# Changing a minibinder against HspR

The target is the bacterial heat shock protein HspR, a MerR family transcriptional regulator.

Target sequence: MKQTKKMLYPIGMVAKMFNISVSTIRLYENEGLIIPIKSQGQHRYFTPADIQRLECIRDLIEKKGLNFAGIRLMLSTIPCWDLKPCTSEDRLNCDAYYKSQVPCWMVENKGERCKNENCAECPVYQESAQCANIKVILKKYWRTPLDED

Starting binder: MSELEKMKEEYVAAFRLVYGEENVKILDEIFEMVESGKSDEEVVKFILEKAEDEDLLPSMLVYLAALADGGLFEDEEFVEEVDRIKELAKKLRQ

Predicted structure:
């Protein structure tokens, strides 16, 4: 079954949307905050979720005062094991699960479920576009024993 | 409303915000050319005449790719269609 279809936006259009340079968007990419979809011709495209992500990144930097390392650490808290999901065997061999302080898409040593994944299209990356609202994400995937009765 | 129609409306709205109403009229012409059965070559020639801005051309070619495919299926398939149309544009620019 195909996923929800998305229009893709070229980098020049995105830069104009935010009144920033193409260089600034590429800096965010190099710092691991955003993964554009790249064509064979090396052209960069962005999904609607990527537009939301850019809004979030700029808010975190400009209004919340986070630096790139802070944003990466915040994104590393996303419960990728529930969003995907993956098995206990996958988690046993996955640095993203056990020790990483960067987003899972920046982790080199991943479990078999994610090893060959196109992270730009992965639900973990796509849903993390709401990074300014971590509590919403955690509530969506959090289960507490007190709520089970 | 179909997923294709919703997707096109979202793109046109974003395009209007970035490039203005005058350039949206060009997207309307692209749509009419495709609906009338014009070839990709004919439509790309039209786009090359109209796109004055270096980032306006890719934005219009993406719109053409979306119309030609009848919708987006996988991001990878769409990206390859955009690349195909961009290569056609390079050929015709000479």
């Amino acid at each position: 079954m195909k996923q929800t279809k998305k229009m893709l936006y070229p980098i020049g259009m995105v830069a104009k949307m935010f009144n920033i340079s193409v260089s600034t968007i590429r800096l965010y990419e190099n710092e691991g905050l955003i993964i554009p979809i790249k064509s064979q011709g090396q052209h960069r495209y962005f999904t609607p979720a990527d537009i939301q992500r850019l809004e979030c990144i700029r808010d975190l930097i400009e209004k919340k005062g986070l630096n790139f390392a802070g944003i990466r650490l915040m994104l590393s808290t996303i419960p990728c094991w529930d969003l995907k999901p993956c098995t206990s065997e996958d988690r046993l061999n996955c640095d993203a699960y056990y020790k990483s302080q960067v987003p899972c898409w920046m982790v080199e040593n991943k479990g078999e479920r994610c090893k060959n994944e196109n992270c730009a299209e992965c639900p973990v990356y796509q849903e993390s576009a709401q990074c300014a609202n971590i509590k919403v994400i955690l509530k969506k995937y959090w289960r507490t024993p007190l709520d089970e009765d | 409303m179909s997923e294709l129609e919703k997707m096109k409306e979202e793109y046109v709205a974003a395009f209007r915000l970035v490039y203005g109403e005058e350039n949206v009229k060009i997207l309307d012409e692209i749509f009419e050319m495709v609906e009338s059965g014009k070839s990709d070559e004919e439509v790309v020639k039209f786009i090359l005449e109209k796109a004055e801005d270096e980032d306006l051309l890719p934005s219009m070619l993406v719109y053409l790719a979306a119309l030609a495919d009848g919708g987006l299926f996988e991001d990878e398939e769409f990206v390859e269609e955009v690349d195909r149309i961009k290569e056609l544009a390079k050929k015709l620019r000479q």

All structures and binding outcomes here are computed predictions, and none has been measured.

## Trial 1: A14->P/L17->E/L92->F

In the binder's first helix, A14 rests against target Y9, while L17, like the distant L92, has no lasting contact. What does A14->P/L17->E/L92->F do?

Result: Computed binding goes down sharply, and no reliable complex is predicted. Proline may disrupt the helix, though the other changes could contribute.

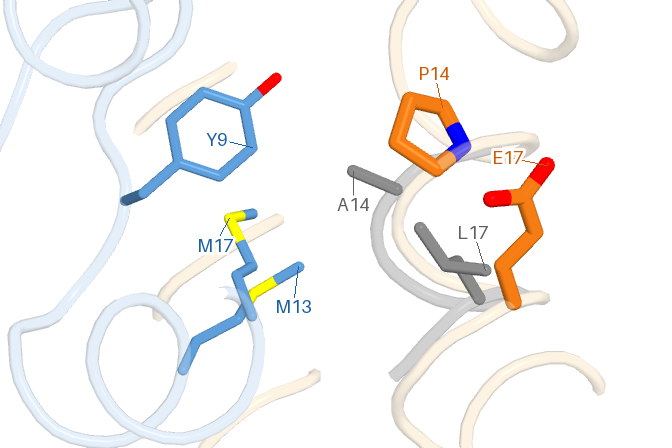
A14->P and L17->E are overlaid on the earlier pose near target Y9, M13 and M17, with old side chains gray, new ones orange and target residues blue. These views use one predicted model apiece and draw its polar contacts as dashes; the discussion ignores those that don't recur across predictions.

## Trial 2: E3->R/Y11->F/Y19->F/D83->G

Binder E3 grazes target T4 and K5, Y11 lies against target M7, Y9 and M13, and Y19 meets target M13 and K16. Binder D83 hydrogen-bonds to target S39 and the G41 backbone. How does E3->R/Y11->F/Y19->F/D83->G fare?

Result: Computed binding goes far down, leaving the pose uncertain. Glycine cannot make the aspartate's side-chain hydrogen bonds, one plausible cause among several.

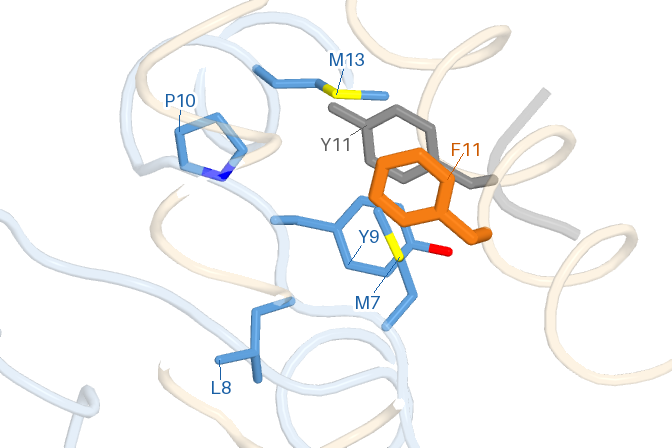
Y11->F is overlaid on the earlier pose beside target M7, Y9 and M13.

## Trial 3: P58->V/S59->E/D83->S

In helix 4, binder P58 sits against target P10, and S59 brushes target P10 and M13. Binder D83 bonds to target S39 and G41. What follows from P58->V/S59->E/D83->S?

Result: Computed binding goes down steeply, with no dependable pose. Serine may be too short to replace aspartate, and glutamate may fit poorly beside nonpolar target side chains.

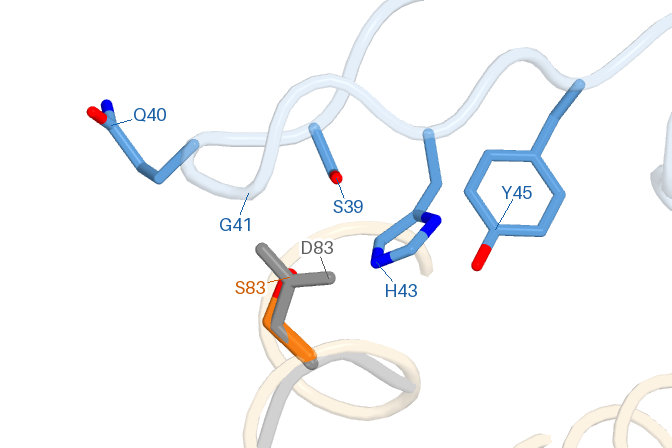
D83->S is overlaid on the earlier pose near target S39, G41, H43 and Y45.

## Trial 4: A14->I/D55->I/D75->N

Binder A14 touches target Y9. Binder D55 contacts target G12 and forms a salt bridge with target K16, while D75 pairs with target K6 but lies near the like-charged target E121. What happens with A14->I/D55->I/D75->N?

Result: Computed binding goes down a long way, and the binder cannot be placed reliably. Both salt-bridging charges are gone, and isoleucine may crowd position 14.

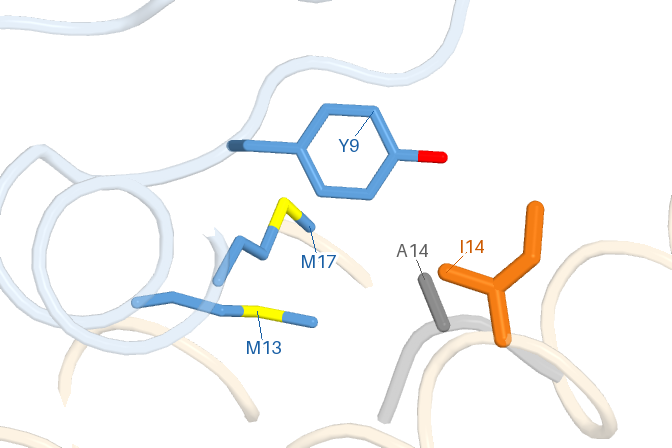
A14->I is overlaid on the earlier pose near target Y9, M13 and M17.

## Trial 5: E3->L/A66->E/E77->R

Binder A66, in helix 4, nestles against target M7. Binder E3 skims target T4 and K5, and E77 skims target K2. Where does E3->L/A66->E/E77->R lead?

Result: Computed binding goes down heavily, without a trustworthy pose. A long, charged glutamate may not suit the spot where alanine meets methionine.

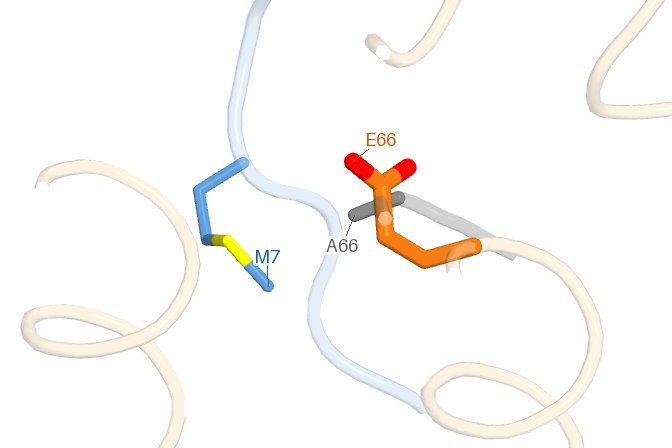
A66->E is shown with target M7.

## Trial 6: Y11->F/D55->P/K86->L

Binder Y11 covers target M7, Y9 and M13, D55 pairs with target K16, and K86 in helix 5 hydrogen-bonds to target Y45. What is the effect of Y11->F/D55->P/K86->L?

Result: Again computed binding goes far down and the pose is unresolved. Y11->F has now appeared in two large drops, so its hydroxyl may matter, but neither trial tests it alone.

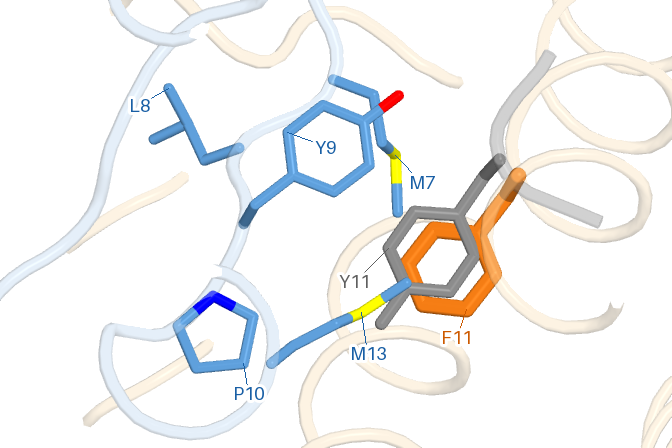
Y11->F is overlaid on the earlier pose with target M7, Y9, P10 and M13.

## Trial 7: A66->V/F73->I/E74->Y

Binder A66 meets target M7. In the following loop, binder F73 leans on target K5 and E74 has no regular partner. What comes of A66->V/F73->I/E74->Y?

Result: Computed binding goes down, less severely, and the pose is again unreliable. Position 66 may have little room beyond alanine, although the loop changes could equally be responsible.

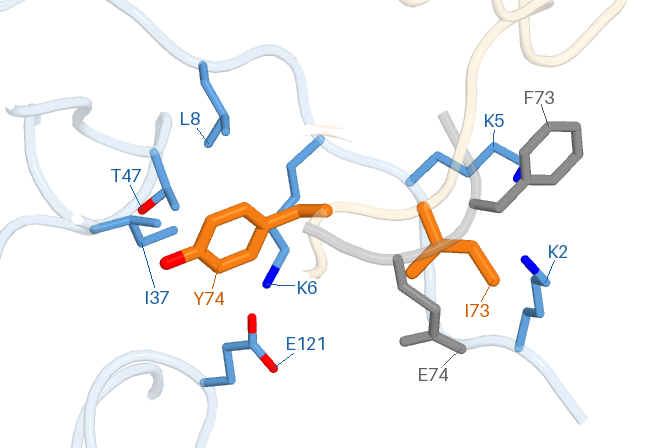
E74->Y and F73->I are overlaid on the earlier pose near target K5, K6, L8 and I37.

## Trial 8: Y19->D/L72->A/D75->R/E76->D

Binder Y19 lies against target M13 and K16, and D75 pairs with target K6. Binder L72 and E76 lightly touch target K5 and E121, respectively. How does Y19->D/L72->A/D75->R/E76->D compare?

Result: Computed binding goes down greatly, with no credible pose, so the starting binder remains the best design so far. Losing the ring at 19 and placing arginine near target lysines are both possible causes.

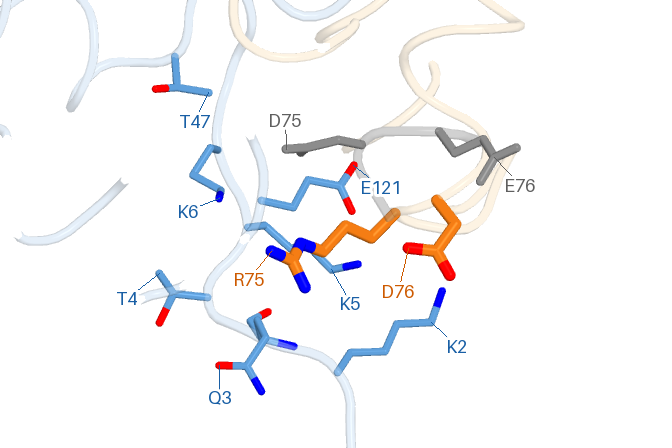
D75->R and E76->D are overlaid on the earlier pose near target K5, K6 and E121.

## Trial 9: V18->A/L67->A/F73->L/D75->P

Binder V18 touches target M13, K16 and M17, while L67 has no stable contact. Binder F73 rests on target K5, and D75, early in helix 5, lies between target K6 and E121. What does V18->A/L67->A/F73->L/D75->P bring?

Result: Computed binding goes up, and all four changes carry forward. Binder A18 still meets target K16, L73 grazes target K6, and P75 grazes target K5, L8 and I37. Binder A14 and L17 now reach target M17, though D55 leaves target G12.

The smaller side chain at 18 may let helix 1 settle closer. Proline often suits the start of a helix, and here it also removes a repulsion with target E121, at the cost of a salt bridge.

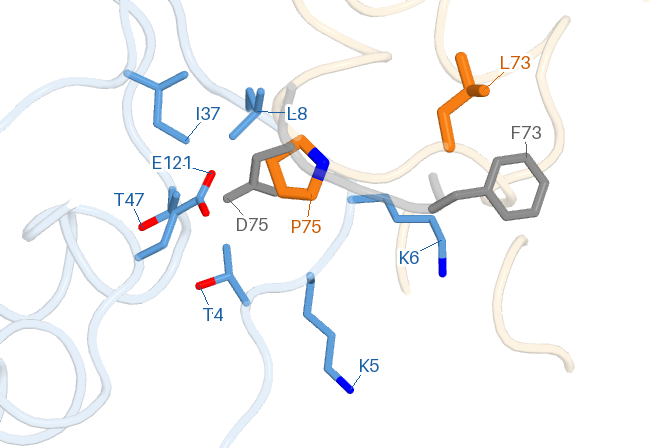
D75->P and F73->L are shown with target K5, K6, L8, I37 and E121.

## Trial 10: K6->R/P58->E/K86->L

Binder K6 makes no lasting target contact, P58 sits against target P10, and K86 hydrogen-bonds to target Y45. What happens with K6->R/P58->E/K86->L?

Result: Computed binding goes up again, making this the best design so far. Binder R6 remains unengaged, E58 keeps the contact with target P10, and L86 lies against target H43. Binder D55 loses its salt bridge to target K16.

Leucine against the histidine ring, or a more regular helix 4 without proline, could explain the gain. K86->L also appeared in trial 6, so that drop probably owes more to the accompanying changes.

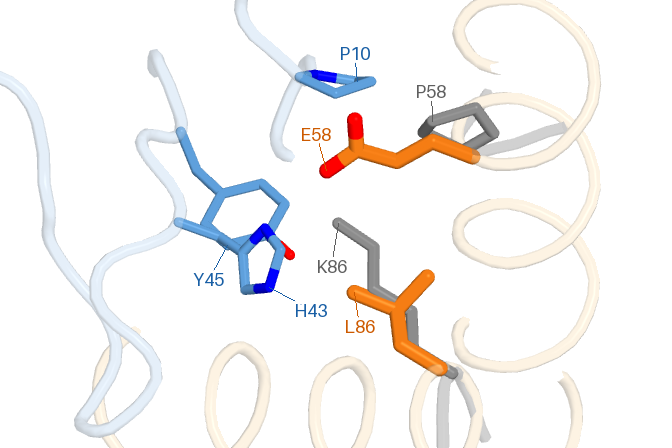
P58->E and K86->L are shown with target P10, H43 and Y45.

## Trial 11: M7->E/E10->K/F15->M

In helix 1, binder M7 contacts target K5, K6 and M7, E10 brushes target Y9 and P48, and F15 rests on target M13. How does M7->E/E10->K/F15->M fare?

Result: Computed binding holds roughly level, and the changes are not kept. Binder E7 gains a salt bridge to target K6 and a hydrogen bond to the target M7 backbone. Binder K10 grazes target Y9, and M15 still meets target M13. Gains, including a bond from binder E58 to target Y45, may be offset as binder V79 leaves target I37 and binder E80 leaves target S39 and Q40.

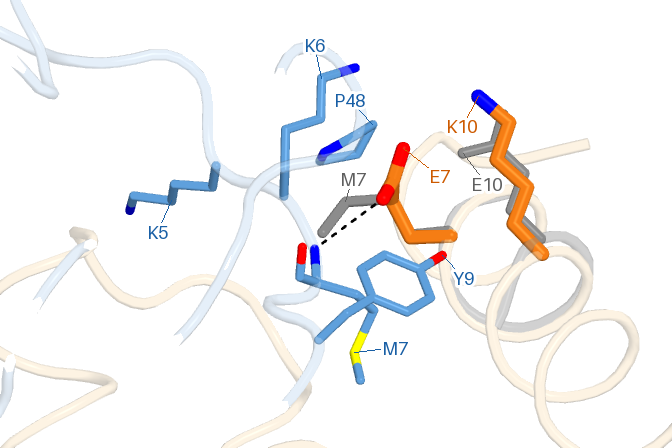
M7->E and E10->K are shown with target K5, K6, M7, Y9 and P48.

## Trial 12: A14->G/Y19->F/F31->R

Binder A14 touches target Y9 and M17, Y19 lies against target M13 and K16, and F31 in helix 2 has no regular target contact. What follows from A14->G/Y19->F/F31->R?

Result: Computed binding goes up, and all three changes are kept. Binder G14 only skims target M13 and M17, F19 preserves the tyrosine's contacts, and R31 stays unengaged. Binder D55 regains target G12 and its salt bridge to target K16, while E80 loses target S39.

Glycine may allow a closer approach, which would fit the drops with the larger proline and isoleucine at 14, but its effect is not isolated.

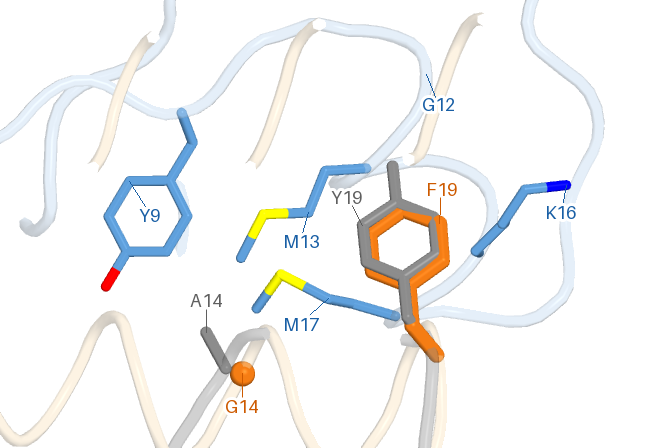
Y19->F and A14->G are shown with target Y9, M13, K16 and M17.

## Trial 13: E10->R/Y11->R/D53->Y/P75->V

Binder Y11 covers target M7, Y9 and M13, and its backbone hydrogen-bonds to target Y9. Binder E10 grazes target Y9, P75 grazes target Q3 and K5, and loop residue D53 has no fixed partner. What does E10->R/Y11->R/D53->Y/P75->V do?

Result: Computed binding goes down sharply, and no reliable pose remains. Arginine probably substitutes poorly for tyrosine on this largely nonpolar patch, and losing proline at 75 may add to the cost.

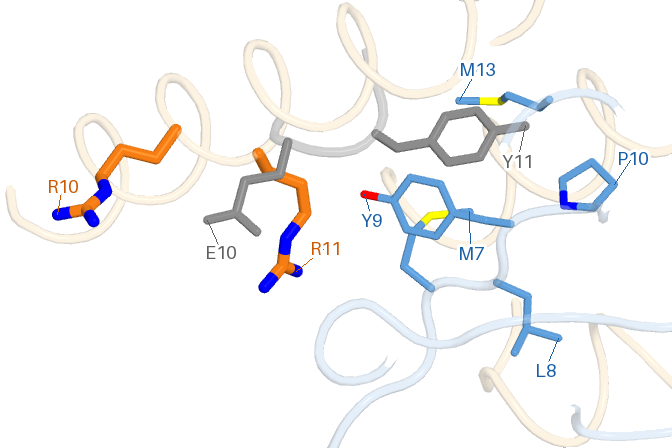
Y11->R and E10->R are overlaid on the earlier pose near target M7, Y9 and M13.

## Trial 14: S59->A/L64->Y/F78->L

Binder S59 now touches target M13, L64 has no stable target contact, and F78 in helix 5 lies against target K6 and L8. Where does S59->A/L64->Y/F78->L lead?

Result: Computed binding is about unchanged, so the best design so far stands. Binder A59 and L78 keep the same partners, and Y64 finds none. New contacts elsewhere, such as binder V62 with target L8, bring no evident benefit. Leucine seems able to do the ring's job at 78.

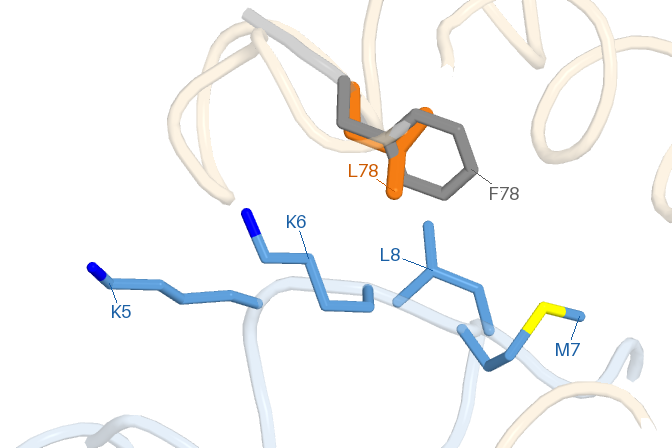
F78->L is shown with target K5, K6, M7 and L8.

## Trial 15: F19->Y/E74->S/F78->L

Binder F19 meets target M13 and K16, E74 brushes target K2 and K6, and F78 rests on target K6 and L8. What comes of F19->Y/E74->S/F78->L?

Result: Computed binding stays much the same, and the changes are set aside. Binder Y19 and L78 retain their partners, while S74 has none. Binder D55 loses target G12 and K16, and E80 loses its packing with target Q40. Either ring appears acceptable at 19, and the salt bridge seems dispensable here.

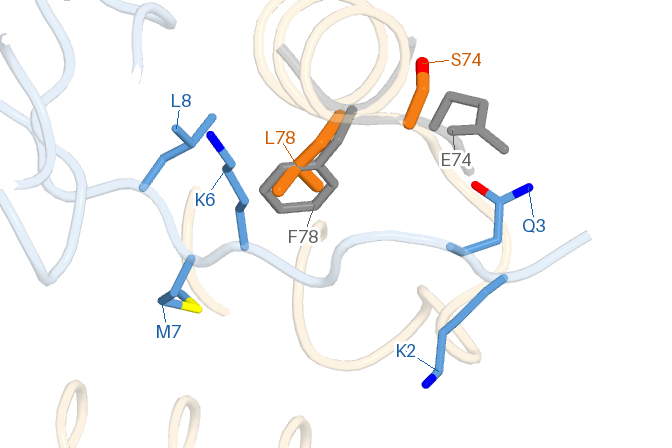
F78->L and E74->S are shown with target K2, K6, M7 and L8.

## What HspR wants from a binder

The best design overall comes from trial 12 and includes the changes from trials 9 and 10. Its computed binding is far above the start's, and its interface is confidently predicted.

Final binder: MSELERMKEEYVAGFRLAFGEENVKILDEIREMVESGKSDEEVVKFILEKAEDEDLLESMLVYLAAAADGGLLEPEEFVEEVDRILELAKKLRQ

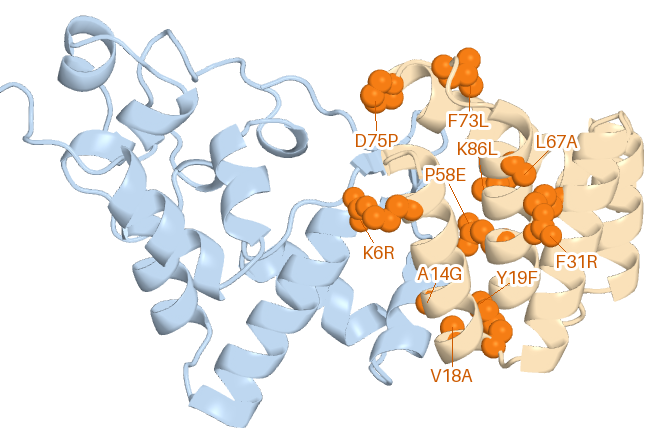
The final complex shows the target in pale blue, the binder in pale orange and side chains that differ from the start as orange spheres.

Since changes always came in groups, preferences at single positions are inferences. Against target M7, Y9, M13, K16 and M17, the predictions favor binder Y11, a nonpolar side chain at 15, an aromatic ring at 19, and small residues at 14 and 18. In helix 4, they favor D55 near target K16, E58 and V62 against target P10, serine or alanine at 59, and A66 against target M7.

Target K6 takes a salt bridge from binder D69 and hydrogen bonds from the backbone of G71 and L73. In helix 5, the predictions favor P75, phenylalanine or leucine at 78 against target L8, V79 and V82 against target Y45, and L86 against target H43. Binder D83 hydrogen-bonds to target S39, G41, H43 and Y45.

The predictions argue against replacing binder Y11 or D83, enlarging 14 or 66, putting isoleucine or proline at 55, and placing an acidic side chain at 19 or 59.